The target is a DUF6894 domain-containing protein from Bradyrhizobium.

Target sequence: MSHFYFDIWDGEALVVDEEGLDLVSQRAAEVEAALSLADMARQLEPLASSDGLAVNVRDANGPVLRAIFVGKRVHSIN

Starting antibody Fv, with heavy (HC) and light (LC) chains each numbered sequentially: VH: QVQLVQSGAEVKKPGASVKVSCKAFGYTSTNHNIHWVRQAPGQGLEWVGWISRKSGETNYAQKFQGRVTMTRDTSISTAYMELSRLRSDDTAVYYCARSHGPVRYFNIWGQGTMVTVSS VL: DIQMTQSPSSVSASVGDRVTIACRASESIEIRLNWYQQRPGKAPQLLIYAADILQSGVPSRFSGSGSGTDFTLTINSLQPEDFATYYCQQSYSNLSTFGGGTKLEIK

Folding the sequences together gives this model.
């Protein structure tokens, strides 16, 4: 059981997650980051996707993972 | 801990409007969405719509389009749902629920507000 | 709107039983399927999200599976506190929808 923070780059601004979420594992945080990124990418207008999207996951010890979408593809970078 | 506390029960006549409030206590980040879900007596859950606390963007179920308005006041951490032209089949418990950031499930729920519409 | 169909609408079972509840979506929702438990007079509580991930504090006797259109919730070794109504919810679309519910009653 761990507490994770999901900072969002939406192509225009970085939204820092000050509250966080309790999740059962880092695997759960990875799944949520990927799903959230996919949801955001589905809602982008075609031309807006050139700025990219990111979900940065942190815990109490700092960065855990970063999921990014470049163009029309989603990339995960740990 | 974050808690959602809703306004009290309402009794209304057909044709009237009702406005239910949902106030967040504890951690007061605006990076979340407030969803409204209703439940008629003895019936299942029905999603009404949601509002972004940060942007004020809304999405309503087609059934409620034109009758529901969702608003928020970020300065007091409160979201509102107003339902107009009430009918007897609008009698239900109305819940608010919160989703965090881009997450699309409801891990925090208000206690519910009973709205009774009777002639 | 994406329709969610739950079955059965009710089920009677005894403590210790294994119970499976089905949820079907009218179109693919990938894995954006969540499960909630509701006791009488209480607000719903999240059990499972993303089809198979247990929410914090949910007992391991609960499990979820499925993807696309067909999903299941399984309760192994049913306990007295598990007698409640269960709802699935799709969160794939901006216009979310719930299944009709499955009432789990003591036999």
């Amino acid at each position: 059981m761990s507490h994770f923070y999901f900072d969002i780059w939406d192509g225009e601004a970085l939204v820092v997650d000050e509250e966080g979420l309790d999740l059962v594992s880092q695997r759960a945080a990875e799944v949520e980051a990927a799903l959230s990124l996919a949801d955001m990418a589905r809602q982008l207008e075609p031309l807006a996707s050139s700025d990219g999207l990111a979900v940065n996951v942190r815990d109490a010890n700092g960065p855990v993972l970063r999921a990014i979408f470049v163009g029309k593809r989603v990339h995960s970078i740990n | 801990q974050v808690q959602l506390v809703q306004s009290g029960a309402e009794v209304k006549k057909p044709g009237a409007s009702v406005k239910v409030s949902c106030k967040a206590f504890g951690y007061t980040s605006t990076n979340h969405n407030i969803h409204w879900v209703r439940q008629a007596p003895g019936q299942g859950l029905e999603w009404v719509g949601w509002i972004s606390r940060k942007s004020g963007e809304t999405n309503y179920a087609q059934k409620f389009q034109g009758r529901v308005t969702m608003t928020r006041d970020t300065s007091i951490s409160t979201a509102y749902m107003e339902l107009s032209r009430l009918r007897s089949d609008d009698t239900a418990v109305y819940y608010c629920a919160r989703s965090h950031g881009p997450v699309r499930y409801f891990n925090i729920w208000g206690q519910g507000t009973m709205v009774t519409v009777s002639s | 709107d994406i329709q969610m169909t739950q079955s059965p609408s009710s089920v009677s079972a005894s403590v210790g039983d294994r119970v499976t509840i089905a949820c079907r979506a009218s179109e693919s929702i990938e894995i954006r399927l969540n499960w909630y438990q509701q006791r009488p007079g209480k607000a719903p509580q999240l059990l499972i999200y993303a089809a198979d991930i247990l929410q914090s504090g949910v007992p391991s006797r609960f499990s979820g599976s499925g993807s696309g259109t067909d999903f299941t919730l399984t309760i192994n070794s049913l306990q007295p506190e598990d007698f409640a109504t269960y709802y699935c919810q799709q969160s794939y679309s901006n216009l979310s929808t719930f299944g009709g519910g499955t009432k789990l009653e003591i036999k």

All structures and effects on binding described here are computed predictions, untested by experiment.

## Candidate 1: LC R32I/I53P

With LC R32I/I53P, predicted binding weakens relative to the starting design, which remains the current lead. The mutations remove a positive charge from CDR-L1 and put a rigid proline in CDR-L2. Neither design can be placed reliably on the target, so contacts cannot explain the loss.

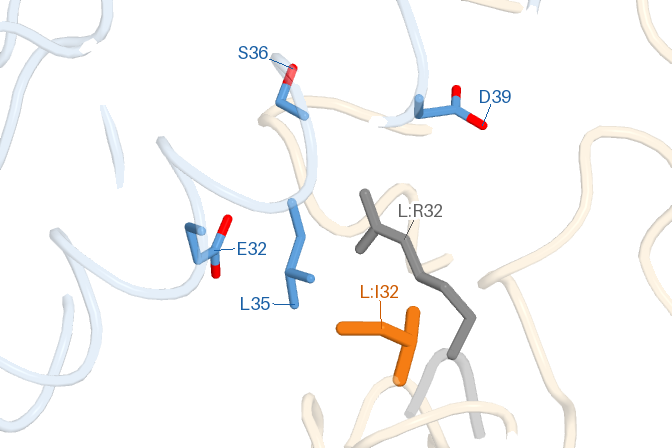
LC R32I, with the old side chain in gray, the new one in orange and target E32, L35, S36 and D39 in blue. These views use one predicted model apiece and draw its polar contacts as dashes; the description keeps to bonds found in a majority of the models.

## Candidate 2: HC H100K, LC R32Y

The binder is modified through HC H100K and LC R32Y, and its predicted affinity falls. CDR-H3 gains a flexible cation, while CDR-L1 trades one for an aromatic ring. The binding geometry is again uncertain, and neither mutation can be blamed individually.

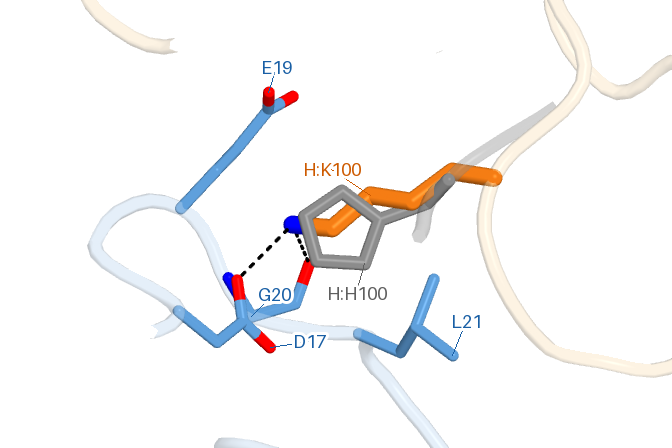
HC H100K with target D17, E19, G20 and L21.

## Candidate 3: LC I53V/S56M

Following LC I53V/S56M, the complex shows about the same computed binding. In CDR-L2, a branched side chain shrinks and a small polar one becomes longer and more hydrophobic. The binder still has no well-defined placement, and the current lead stays.

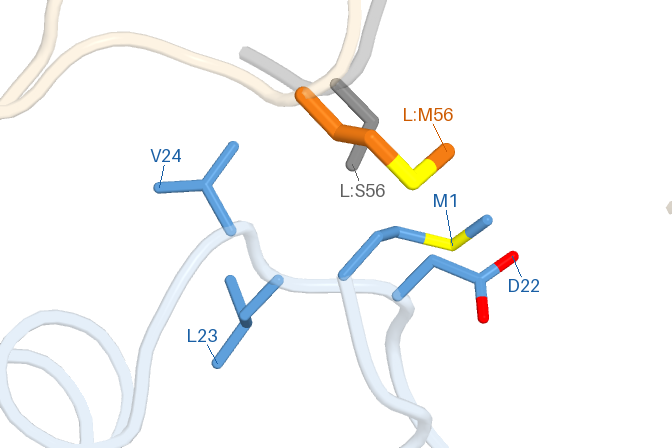
LC S56M with target M1, D22, L23 and V24.

## Candidate 4: HC Y27R/R104K

Carrying HC Y27R/R104K, the binder is predicted to bind far better than the current lead, and replaces it. A credible complex now emerges. HC R27 in CDR-H1 hydrogen-bonds to the backbone of target E18 and lies against E18 and E19, an acidic patch that suits a cation. HC K104 in CDR-H3 sits near the like charge of target R42. This candidate alone cannot divide the credit between the mutations.

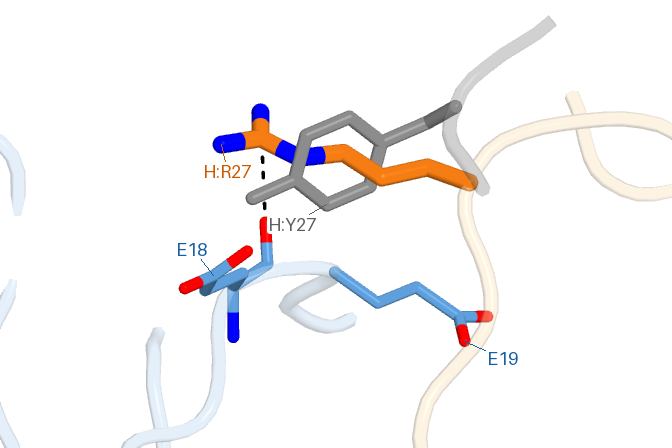
HC Y27R with target E18 and E19.

## Candidate 5: HC R27Y/V103Q

With HC R27Y/V103Q, modeled binding weakens. HC Y27 still touches target E19 but lacks the hydrogen bond to E18. HC V103 had rested against target E32, L35 and S36 on a helix; glutamine keeps E32 and hydrogen-bonds to S36, but leaves the hydrophobic L35. Elsewhere, LC I31 picks up target L35 and HC Y105 loses target E32. Either mutation could be responsible, and neither is kept.

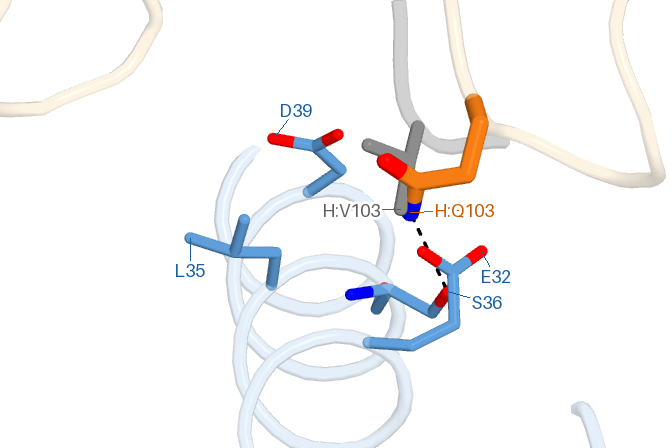
HC V103Q with target E32, L35, S36 and D39.

## Candidate 6: HC K104R

HC K104R alone modifies the binder, and its expected affinity falls. Both side chains sit near the positive target R42, but with arginine, HC H100 loses contact with target G20. The bulkier group may unsettle CDR-H3 in this background. Lysine stays.

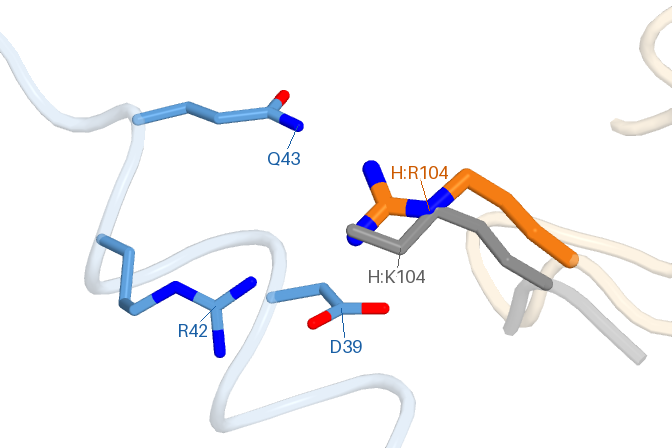
HC K104R with target D39, R42 and Q43.

## Candidate 7: HC R98Y, LC S56W

Following HC R98Y and LC S56W, predicted binding is severely impaired, and the complex is no longer modeled reliably. In the current lead, HC R98 forms a salt bridge with target E19 and LC S56 touches target M1. Tyrosine cannot supply that charge, and tryptophan may be too large for the serine's site. Either could account for the drop.

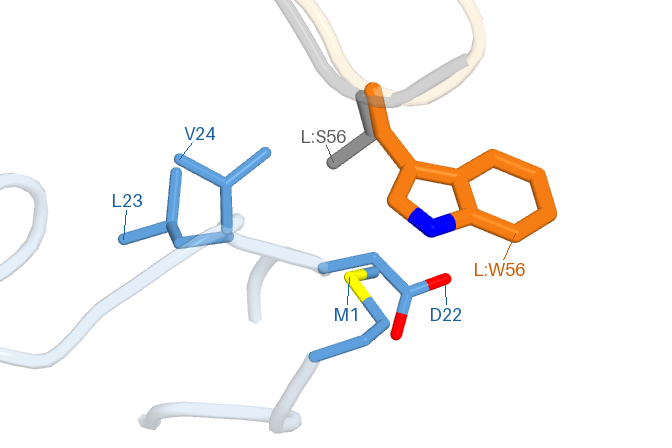
LC S56W with target M1, D22, L23 and V24.

## Candidate 8: LC S91D

Carrying LC S91D, the binder improves in predicted binding and becomes the current lead. Neither serine nor aspartate at this CDR-L3 position touches the target consistently, so direct contacts do not explain the gain. The added negative charge might help organize the binder's own basic loops.

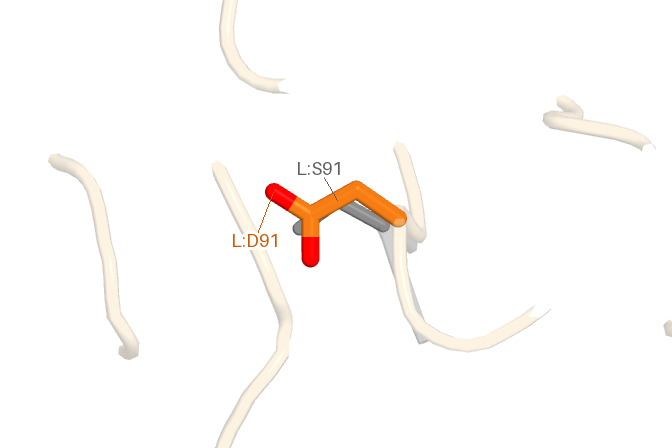
LC S91D, with no target residue close enough to be drawn.

## Candidate 9: LC R32P/S56T

With LC R32P/S56T, computed binding weakens sharply and the binder's placement becomes uncertain. LC R32 had leaned on target L35 and formed a salt bridge with D39, despite the nearby R42. LC S56 had touched target M1 and D22. Proline removes the charge and constrains the backbone, a plausible cause, though threonine's extra methyl may contribute.

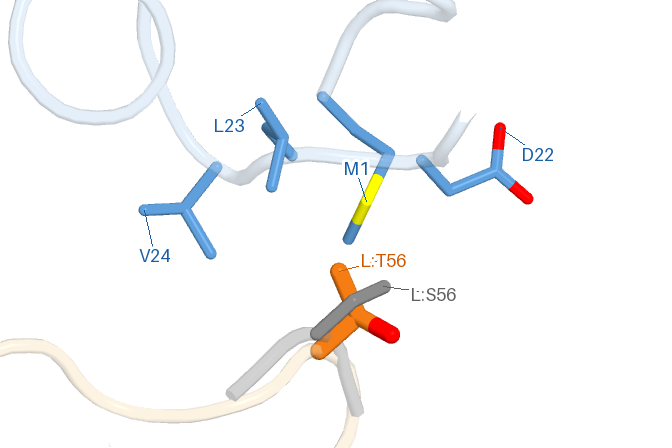
LC S56T with target M1, D22, L23 and V24.

## Candidate 10: HC V103S/K104R

The binder is altered through HC V103S/K104R, and its modeled affinity falls. Serine hydrogen-bonds to target E32 but gives up valine's packing against E32, L35 and S36. Arginine retains lysine's contact with target D39 and adds a salt bridge to it, while also approaching R42. The new polar interactions apparently do not repay the lost packing.

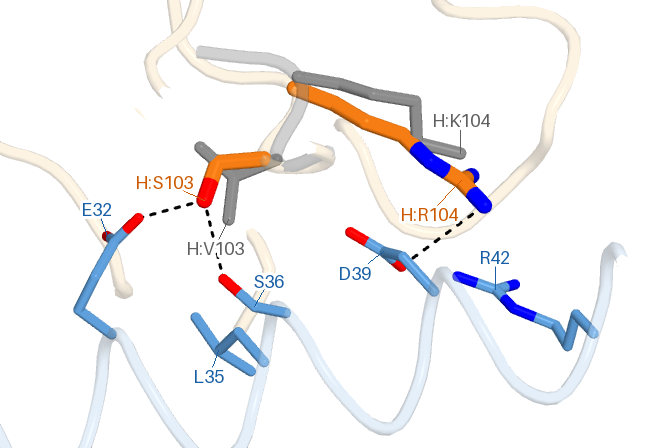
HC V103S/K104R with target E32, L35, S36, D39 and R42.

## Candidate 11: HC V103F, LC R32Y

Following HC V103F and LC R32Y, the complex shows much weaker predicted binding. HC F103 keeps target E32 but exchanges L35 and S36 for the strand residues F6 and L21. LC Y32 hydrogen-bonds to target R42 and the L35 backbone, but the salt bridge to D39 is gone.

LC I31, Y49 and N94 gain contacts, while HC P102 loses target M40 and LC S56 loses target D22. Together, the rings seem to shift the interface into a poorer fit, a reminder that new contacts need not help.

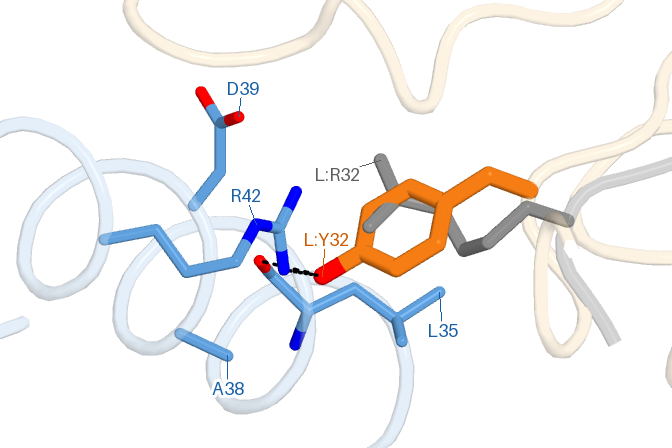
LC R32Y with target L35, A38, D39 and R42.

## Candidate 12: HC R27Y

Carrying HC R27Y, the binder is expected to bind far worse than the current lead. The hydrogen bond to the target E18 backbone disappears, and tyrosine only grazes E19. In this background, the ring seems to offer little in return for arginine's hold on the acidic patch.

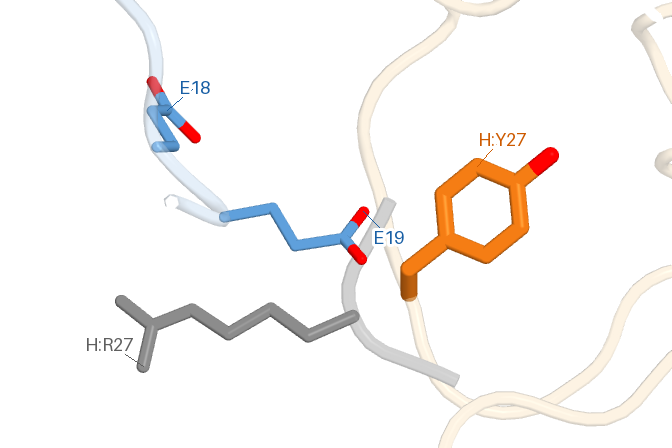
HC R27Y with target E18 and E19.

## Candidate 13: HC N31D

With HC N31D, predicted binding weakens greatly. The CDR-H1 asparagine had rested against target V15, which aspartate hardly reaches. The hydrogen bond between the LC Y92 backbone and target R42 is also lost. The side chains are similar in size, so charge is the likely problem: a carboxylate is a poor match for a hydrophobic residue beside an acidic stretch.

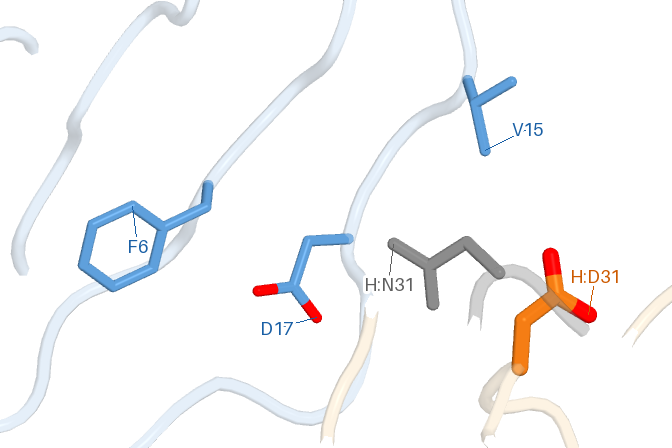
HC N31D with target F6, V15 and D17.

## Candidate 14: HC K104R

The binder, now containing LC D91, is modified through HC K104R, and its computed affinity holds about steady. Arginine adds a salt bridge to target D39 but comes close to R42, and these effects may cancel. The current lead keeps lysine.

The same mutation was unfavorable in candidate 6, so background matters. Its neutrality here also points to HC V103S as the cause of candidate 10's loss.

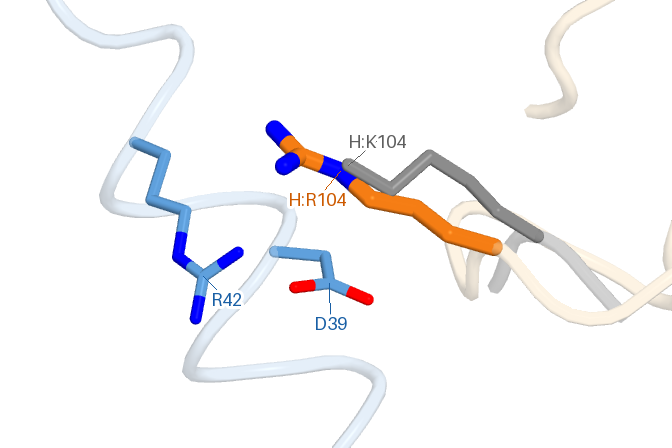
HC K104R with target D39 and R42.

## Candidate 15: HC R27Y, LC L95P

Following HC R27Y and LC L95P, the complex shows improved predicted binding, and both mutations enter the current lead. HC Y27 lies against target E19, replacing arginine's hydrogen bond to E18. LC position 95 makes no lasting target contact as leucine or proline. HC V2 loses target E19, and HC K54 loses a salt bridge with target D10, so the contacts do not explain the gain.

HC R27Y alone was strongly unfavorable on the same lead in candidate 12, which gives LC L95P the credit for the difference. Proline may stabilize CDR-L3 in a shape that suits the complex.

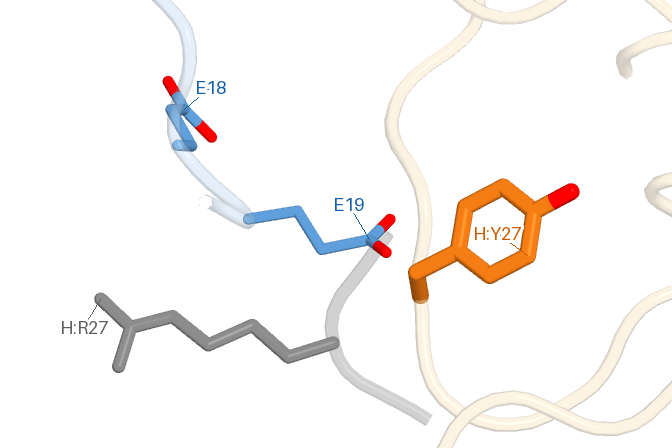
HC R27Y with target E18 and E19.

## What the target favors

Candidate 15 is the best design overall, with far better predicted binding than the start. Its net mutations are HC R104K and LC S91D/L95P, since HC position 27 has returned to tyrosine.

Final sequence: VH: QVQLVQSGAEVKKPGASVKVSCKAFGYTSTNHNIHWVRQAPGQGLEWVGWISRKSGETNYAQKFQGRVTMTRDTSISTAYMELSRLRSDDTAVYYCARSHGPVKYFNIWGQGTMVTVSS VL: DIQMTQSPSSVSASVGDRVTIACRASESIEIRLNWYQQRPGKAPQLLIYAADILQSGVPSRFSGSGSGTDFTLTINSLQPEDFATYYCQQDYSNPSTFGGGTKLEIK

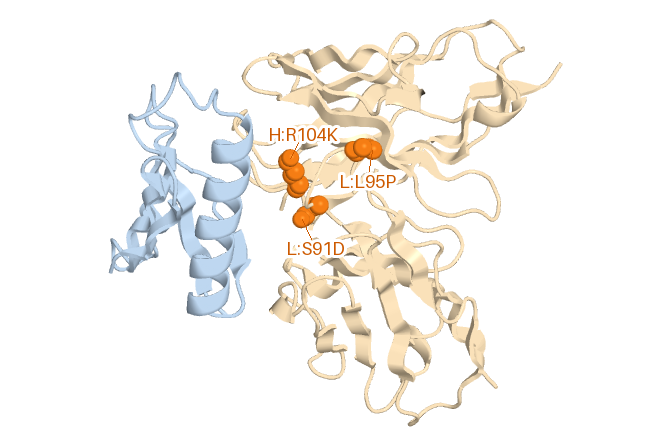
The final complex, with the target in pale blue, the binder in pale orange and side chains that differ from the start as orange spheres.

Along the target's acidic stretch, the predictions favor cations and hydrogen-bond donors: HC R98 and H32 engage target E19, and HC H100 engages D17. Neutral HC N31 is preferred beside target V15. HC position 27 depends on context, with arginine favored alongside LC L95 and tyrosine accommodated alongside LC P95.

On the target's helix, they favor compact nonpolar side chains, with HC V103 against E32, L35 and S36, and HC P102 against S36, M40 and the strand residue I8. Around these, HC Y105 hydrogen-bonds to target E32, LC R32 pairs with D39, and LC Y92 meets R42. At HC 104, between the opposite charges of target D39 and R42, lysine does at least as well as arginine.

In CDR-L2, LC D52 pairs with target R27, LC I53 covers A28 and V31, and the small LC S56 fits beside M1 and D22. LC D91 and P95 appear to help indirectly.

The predictions argue against a negative charge at HC 31 and against serine at HC 103. On evidence from combined mutations only, they also discourage glutamine or phenylalanine at HC 103 and the removal of the salt-bridging HC R98 or LC R32.